# Nanobody replacements against a Ralstonia lytic transglycosylase domain-containing protein

The starting design is a nanobody whose binding loops, CDR1, CDR2 and CDR3, all rest against a lytic transglycosylase domain-containing protein from Ralstonia. Every structure here, and every gain, loss or lack of change, is computed rather than measured.

Target sequence: MTNLTPGQKTVVEKIVLTGLQIGASTEVIEAAVNIANAESAFNSTAQNSNTSAYGLFQYINGTWSSAWQSFQNKNPGDPLATLSTSDARSNVDAQIRIMYADLEKWHSGYDDGQIALSVLCKRIRS

Starting nanobody: QVQLQESGGGLVQAGGSLRLSCAASGSISDIIRLGWYRQAPGKQRELVAAILFDVVTLYANSVKGRFTISRDNAANTVYLQMNSLKPEDTAVYYCNVRLMLGDYYYVDYWGQGTQVTVSS

Modelled complex:
Amino acid sequence: MTNLTPGQKTVVEKIVLTGLQIGASTEVIEAAVNIANAESAFNSTAQNSNTSAYGLFQYINGTWSSAWQSFQNKNPGDPLATLSTSDARSNVDAQIRIMYADLEKWHSGYDDGQIALSVLCKRIRS
Amino acid sequence: QVQLQESGGGLVQAGGSLRLSCAASGSISDIIRLGWYRQAPGKQRELVAAILFDVVTLYANSVKGRFTISRDNAANTVYLQMNSLKPEDTAVYYCNVRLMLGDYYYVDYWGQGTQVTVSS
């Protein structure tokens, strides 16, 4: 993760600041950045050529749709929740918020976090 | 391997200042976190300040505006400038470096700690 472009640094900053705003722990924030690095190299429009995986965190269609609907139900007053499933998918802030929602669900009960992150990423892609 | 050596702790009167240093032996690259933590007697270790991914600096609410974390790459050293010190800042201060090892792995390094005591 050395020699980030200005665009990549902007994405990293967005992930970190979003995490701080919603009260995520440092461990969770670090996980979100590491996943975005590993999955897309911080490219919010990354498209897998062989699957429906898309965006910073490479969610596939079904996983994305389910996660977004859950976000809307839990956060009806959030301005992001007014976006359609497809508009939200191309929205960087929505992509980041969905990753944090998933990390909140999975953060406890894992060993040192490293194994849990690789398992979460496999779930998102498959 | 990275070894961390803290210095700069000591006894200071309330309102005073201290500058903590953390000298690293070895290569620091692929940085997840450069941080200062503290632990007061009977309390859990808490984050004081961090530089995340060499991009974002953050502080605990209790120290914002009074403490500044910085890095000197040439000296391979991380600093914590502590101003307007309060008795509540009394703790052992620990330097932490977390480095990325591949896509989903990291290693933590911790210093031995340096005592900061703020008298009223």

Residues are numbered sequentially along each chain, without an antibody numbering scheme. In CDR1, D30 hydrogen bonds to the backbone of target M1, while R33 joins R98 of CDR3 in forming salt bridges to target E27 and E30. In CDR2, F53, V55, V56 and L58 cover a largely nonpolar helical surface that includes target V12, V16, L20 and V33. In CDR3, Y104 lies against target A38 and hydrogen bonds to target E39, and Y105 and Y106 meet target Q114.

## F53Y/Y105S

How does F53Y/Y105S, in CDR2 and CDR3, compare with the start? It is disfavored by the calculation. Y53 hydrogen bonds to target N34 and reaches N37 and F42, but leaves V12 and E30. S105 loses the tyrosine's contact with target Q114. The lost packing may outweigh the new contacts.

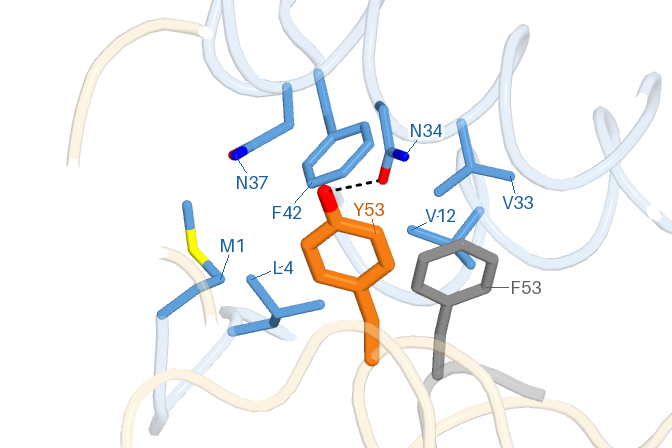
F53Y near target M1, V12, V33 and N34, with the old side chain gray, the new one orange and target residues blue. Each close-up shows one of several predicted models, with close polar atoms joined by dashes; a bond that most other predictions lack is treated as absent in the text.

## V55I/L58I

What does V55I/L58I do in CDR2? Predicted binding is improved. I55 keeps the valine's contacts with target K9 and V12 and adds E13, while I58 meets target L20 as the leucine did. The extra carbon at position 55 plausibly covers more of the helix, though neither replacement is tested alone. Both are carried forward into the best design so far.

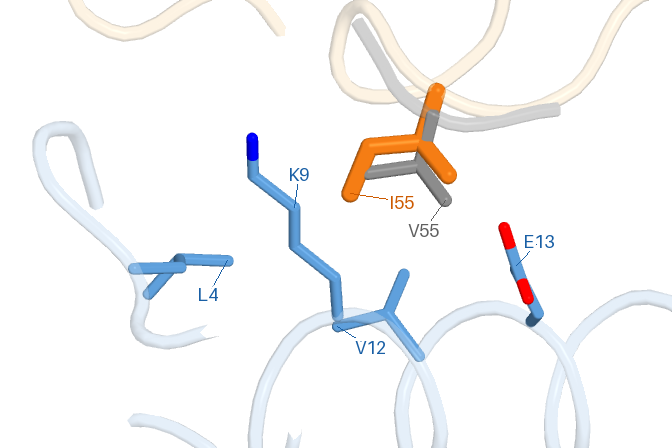
V55I beside target K9, V12 and E13.

## D30L/R98Y

What happens when D30L/R98Y removes charges from CDR1 and CDR3? The result is a large predicted loss. Leucine's side chain cannot hydrogen bond, and L30 only grazes target M1 and T2. Y98 rests against target E30 in place of the salt bridge. Binder Y105 and Y106 also leave target Q114, with Y106 now meeting N34.

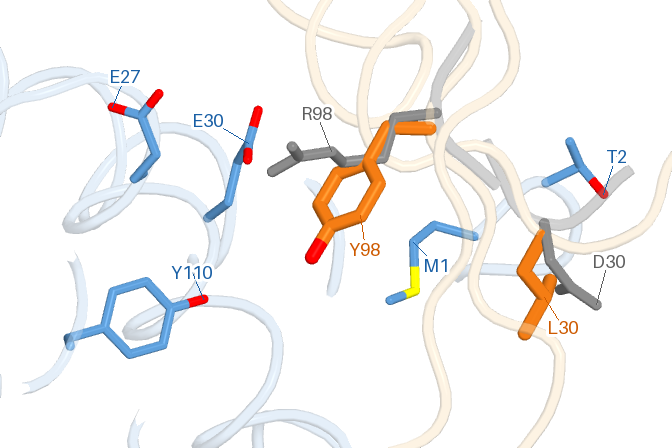
D30L and R98Y with target M1, T2, E27 and E30.

## D30N/Y105S

How does D30N/Y105S fare? Predicted binding is essentially unchanged, and the pair is not kept. N30 preserves the hydrogen bond to the backbone of target M1, and S105 still touches target Q114. Neither the charge at position 30 nor the ring at 105 seems essential, which casts suspicion on F53Y in the first step.

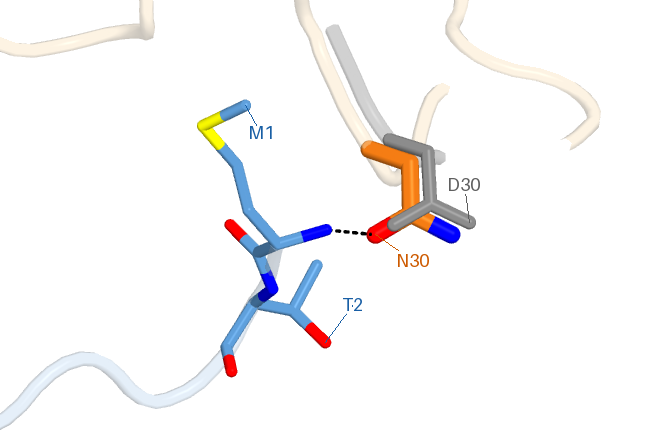
D30N next to target M1 and T2.

## R33K/Y104I

What comes of R33K/Y104I, in CDR1 and CDR3? The calculation strongly disfavors it. K33 keeps the salt bridge to target E30 but loses the one to E27. I104 touches target L117 and S118, giving up I35, A38, C121 and the hydrogen bond to E39. Both replacements remove a polar link, so either could be responsible.

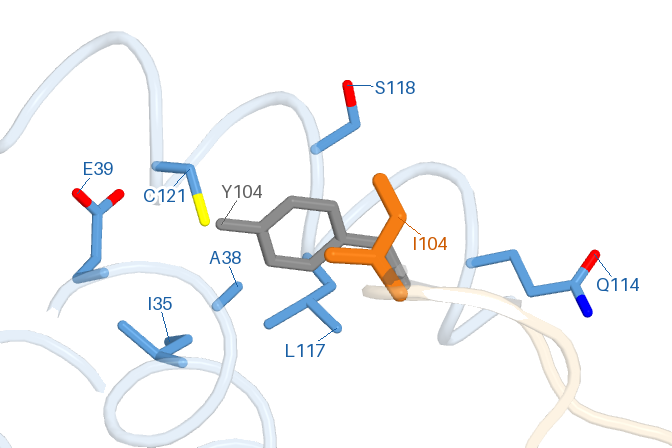
Y104I among target A38, E39, L117 and S118.

## F53Y/I55E

What is the effect of F53Y/I55E in CDR2? Predicted binding is sharply reduced. The nanobody can no longer be placed reliably, so its new contacts are unknown. Both original side chains touched target V12, and I55 also touched E13. A glutamate there might be repelled, while the tyrosine brings a hydroxyl into nonpolar surroundings.

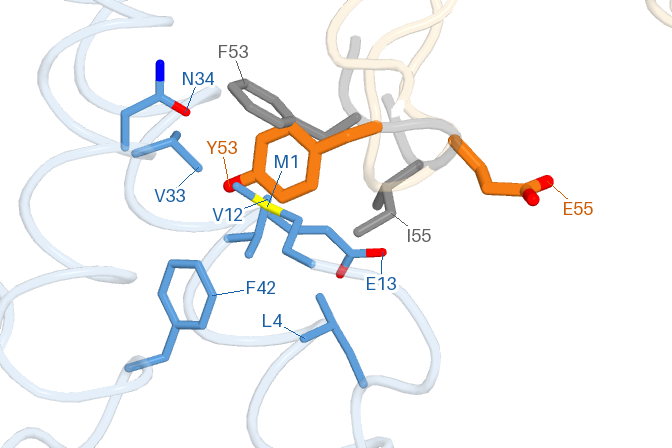
F53Y and I55E near target V12, E13 and V33, with the variant laid onto the earlier design's pose.

## F53N/I58Q

Where does F53N/I58Q, a pair of amides in CDR2, lead? It brings a large predicted loss, with no dependable binding arrangement. F53 had covered target M1, V12 and V33, and I58 had covered L20. Polar amides are probably poor partners for these hydrocarbon-rich side chains.

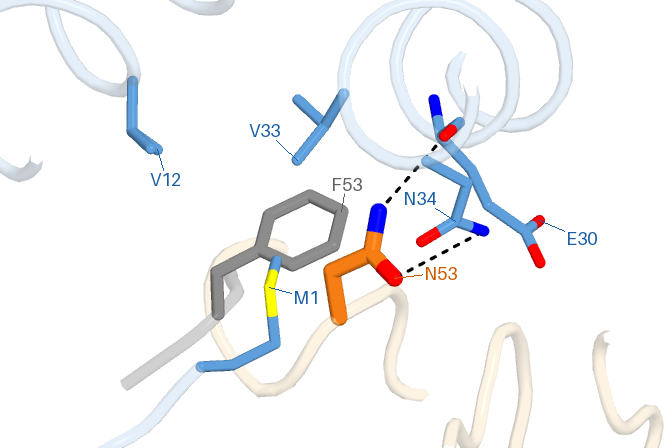
F53N with target M1, V12, E30 and V33.

## D30K/L52R

How does the design respond to the positive charges of D30K/L52R? Predicted binding falls steeply, and the modelled placement becomes uncertain. D30 had bonded to the backbone of target M1, a role lysine may not fill. L52 had only brushed target V16, T26, I29 and E30, and a long, charged arginine may fit poorly there despite the nearby glutamate.

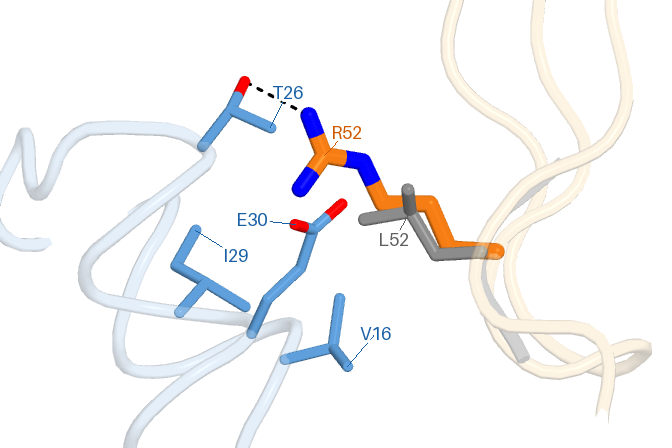
L52R near target V16, T26, I29 and E30.

## R98S/Y104W

What does R98S/Y104W do in CDR3? It gives a predicted loss. S98 gives up the salt bridge to target E30 and finds no lasting partner. W104 keeps target A38 and C121 and adds N34 and S118, but loses I35, L117 and the hydrogen bond to E39. The larger ring apparently does not make up for the missing polar links.

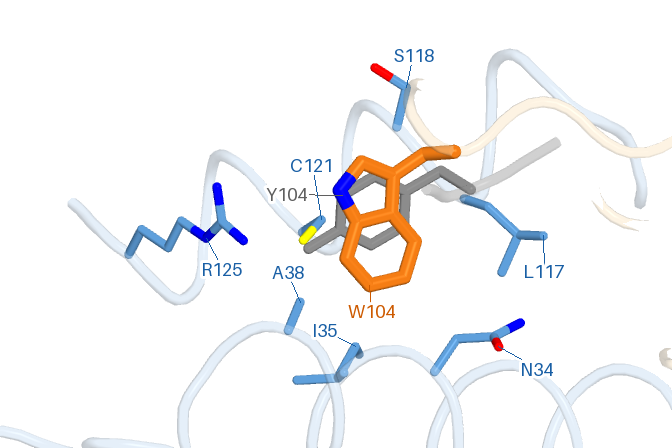
Y104W among target N34, A38, S118 and C121.

## L52V/F53I

How do the neighboring replacements L52V/F53I perform? They are heavily disfavored by the calculation, which settles on no trustworthy complex. Both side chains remain nonpolar but become smaller and branch nearer the backbone. Isoleucine may be unable to span target M1, V12 and V33 as the flat ring did, so being hydrophobic seems insufficient here.

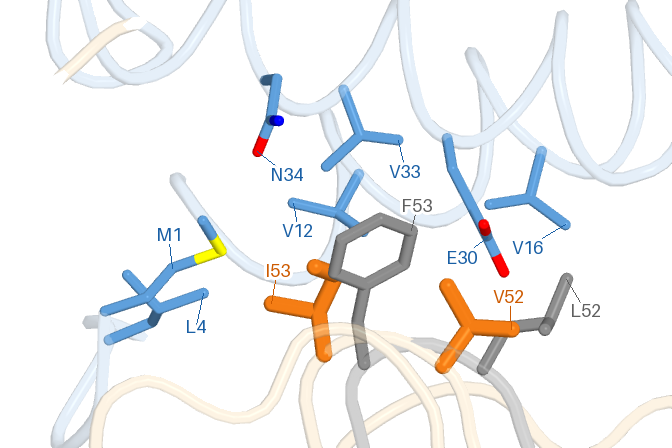
L52V and F53I with target M1, V12, V16 and V33.

## L52Y/Y106W

What follows from the larger side chains of L52Y/Y106W? Predicted binding is greatly reduced, and the nanobody's position is unresolved. L52 had lain lightly against target V16 and its surroundings, while Y106 had touched target Q114 and bonded to it through the backbone. Crowding is possible, but the contacts do not establish a cause.

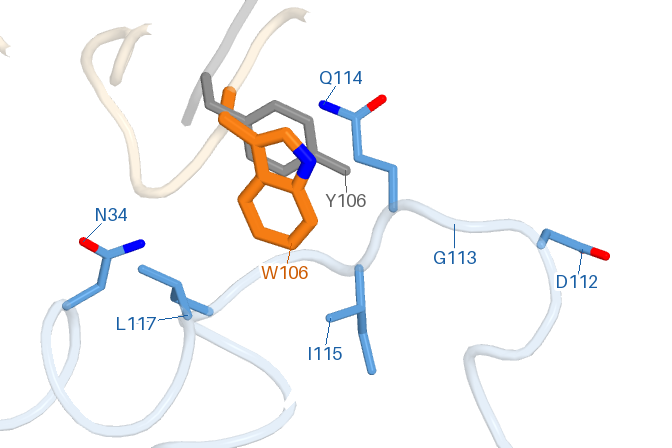
Y106W near target N34, Q114 and L117.

## R98Y/D103T

How does R98Y/D103T in CDR3 compare with the best design so far? It is favored by the calculation, and both replacements are carried forward. Y98 trades the salt bridge for packing against target E30, and T103 has only a faint contact with target A38, where the aspartate rested. Binder Y106 gains target N34, and Y105 leaves Q114.

These contacts do not readily explain the gain. Since R98Y also appeared with D30L, that earlier loss may owe more to the leucine, although D103T could be compensating here.

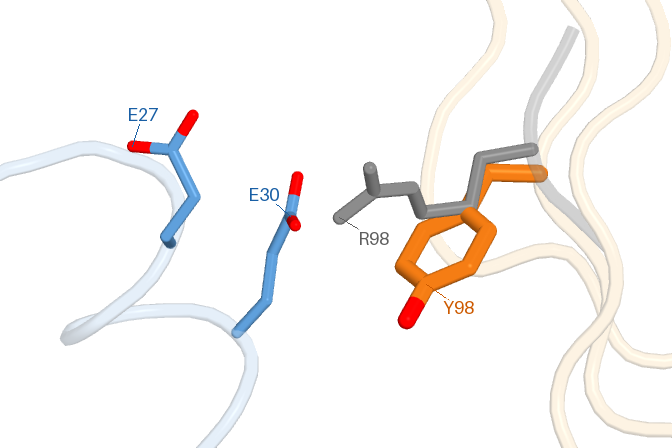
R98Y beside target E27 and E30.

## L52F/Y104Q

What does L52F/Y104Q do across CDR2 and CDR3? It produces a large predicted loss. F52 settles against target V16 and L20, but Q104 loses target A38 and E39 and holds nothing steadily. The nanobody shifts, with its R33 and Y98 moving from target E30 to T26. The closer packing at position 52 seems not to repay these losses.

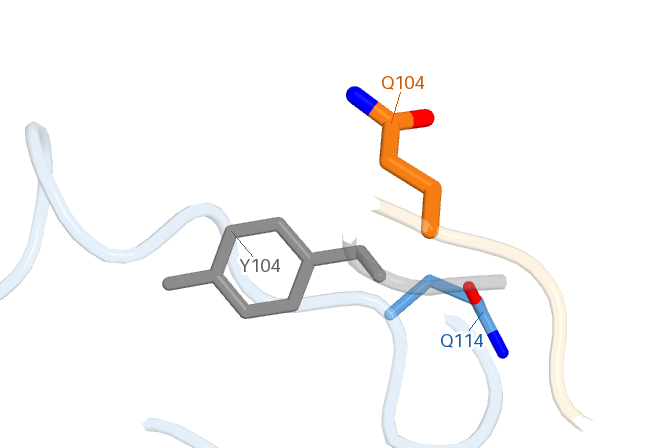
Y104Q near target Q114, with the old binder laid onto the new pose.

## F53V/I55Q

What is the result of F53V/I55Q in CDR2? Predicted binding drops markedly, leaving no reliable model of the interface. Valine has much less surface than F53 to offer target M1, V12, V16 and V33. Glutamine puts a polar group where I55 met target V12. Together they probably weaken the same nonpolar patch.

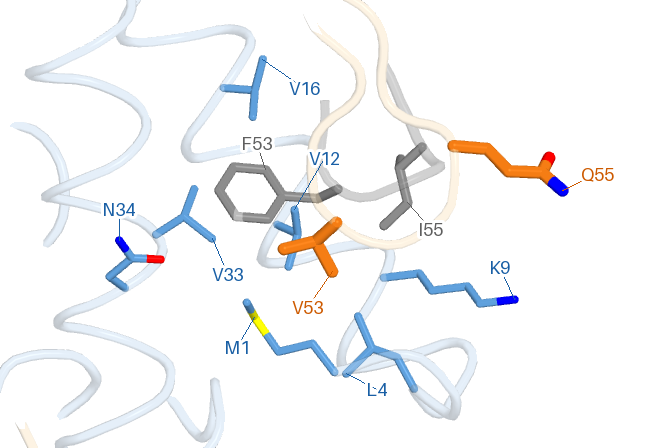
F53V and I55Q with target K9, V12, V16 and V33.

## I32K/I58V

How does I32K/I58V, in CDR1 and CDR2, turn out? The calculation disfavors it by a wide margin and cannot place the nanobody with confidence. I32 had rested against target E30 and N34, so a nearby acid evidently does not guarantee a gain from lysine. The shorter V58 may also reach target L20 less well.

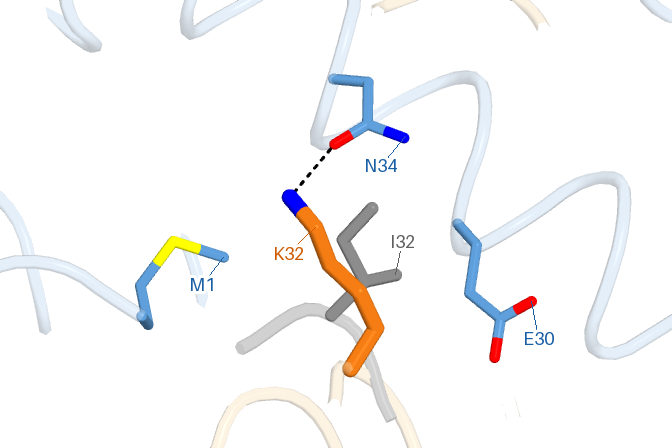
I32K near target M1, E30 and N34.

## F53W/I58P

What happens with F53W/I58P in CDR2? A large predicted loss results, and the binding arrangement is unclear. Tryptophan may be too bulky for the space F53 occupies between target M1, V12 and V33. Proline could distort the binder's backbone as well as remove the isoleucine's contact with target L20.

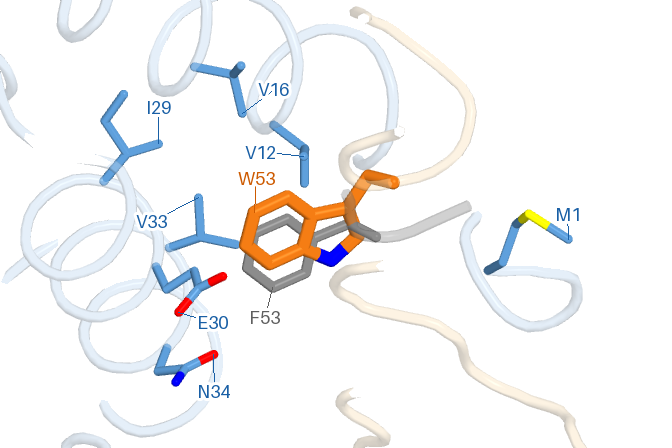
F53W among target M1, V12, V16 and V33.

## F53Y/Y98F

What if F53Y/Y98F adds a hydroxyl to CDR2 and removes one from CDR3? Predicted binding is much reduced. Y53 hydrogen bonds to the backbone of target E30 but loses V16. F98 keeps target E30 and adds L117. Binder Y106 gains a hydrogen bond to target N34, while Y104 loses its bond to target E39. The new contacts may matter less than those they displace.

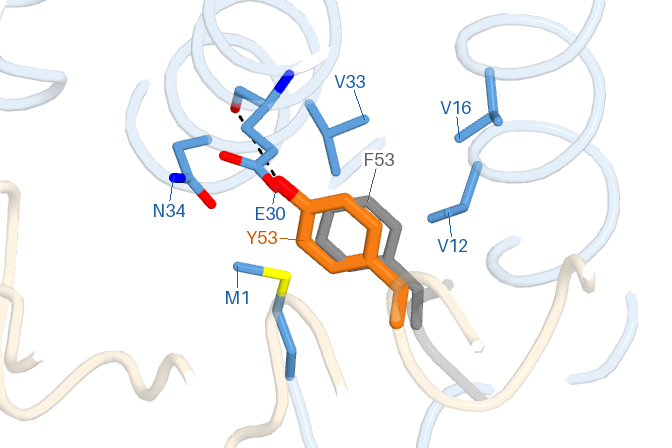
F53Y with target V12, V16, E30 and V33.

## D30R/Y104S

How does D30R/Y104S fare in CDR1 and CDR3? The predicted loss is large. D30 had hydrogen bonded to target M1 and T2, which R30 merely skims. S104, probably too short to reach, loses both target A38 and the bond to E39. Polar links thus disappear from two separate parts of the interface.

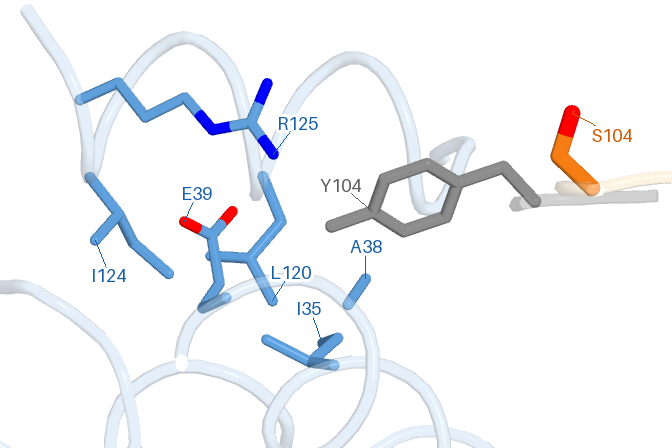
Y104S near target I35, A38 and E39.

## The final design and what the target wants

The best design overall carries V55I/L58I/R98Y/D103T. The calculation strongly favors it over the start and models its interface with confidence.

Final nanobody: QVQLQESGGGLVQAGGSLRLSCAASGSISDIIRLGWYRQAPGKQRELVAAILFDIVTIYANSVKGRFTISRDNAANTVYLQMNSLKPEDTAVYYCNVYLMLGTYYYVDYWGQGTQVTVSS

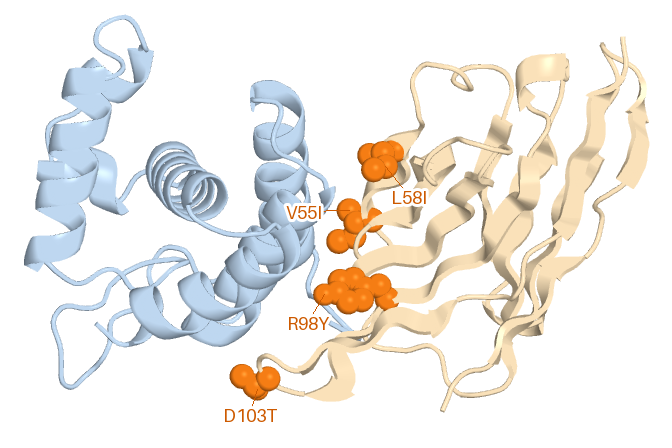
The whole final complex, with the target pale blue, the binder pale orange and side chains that differ from the start as orange spheres.

Every step pairs two replacements, so preferences at single positions are inferences. The predictions favor a nonpolar CDR2: phenylalanine at 53 against target M1, V12, V16 and V33, isoleucine at 55 against K9, V12 and E13, and isoleucine at 58 against L20. The unchanged V56 covers target E13 and V16.

Around this patch, they favor aspartate or asparagine at 30 to hydrogen bond with the target's N-terminus, and tyrosine at 104 to meet target A38 and bond to E39. Binder I32, R33 and Y98 gather around target E30, with R33 supplying the salt bridge. Y98 is favored in company with T103, and position 105 appears tolerant.

The predictions argue against replacing L52, F53 or Y104, since every pair that does so loses ground. They also disfavor pairs with polar residues at 55 or 58, valine or proline at 58, lysine at 32 or 33, or leucine or a positive charge at 30.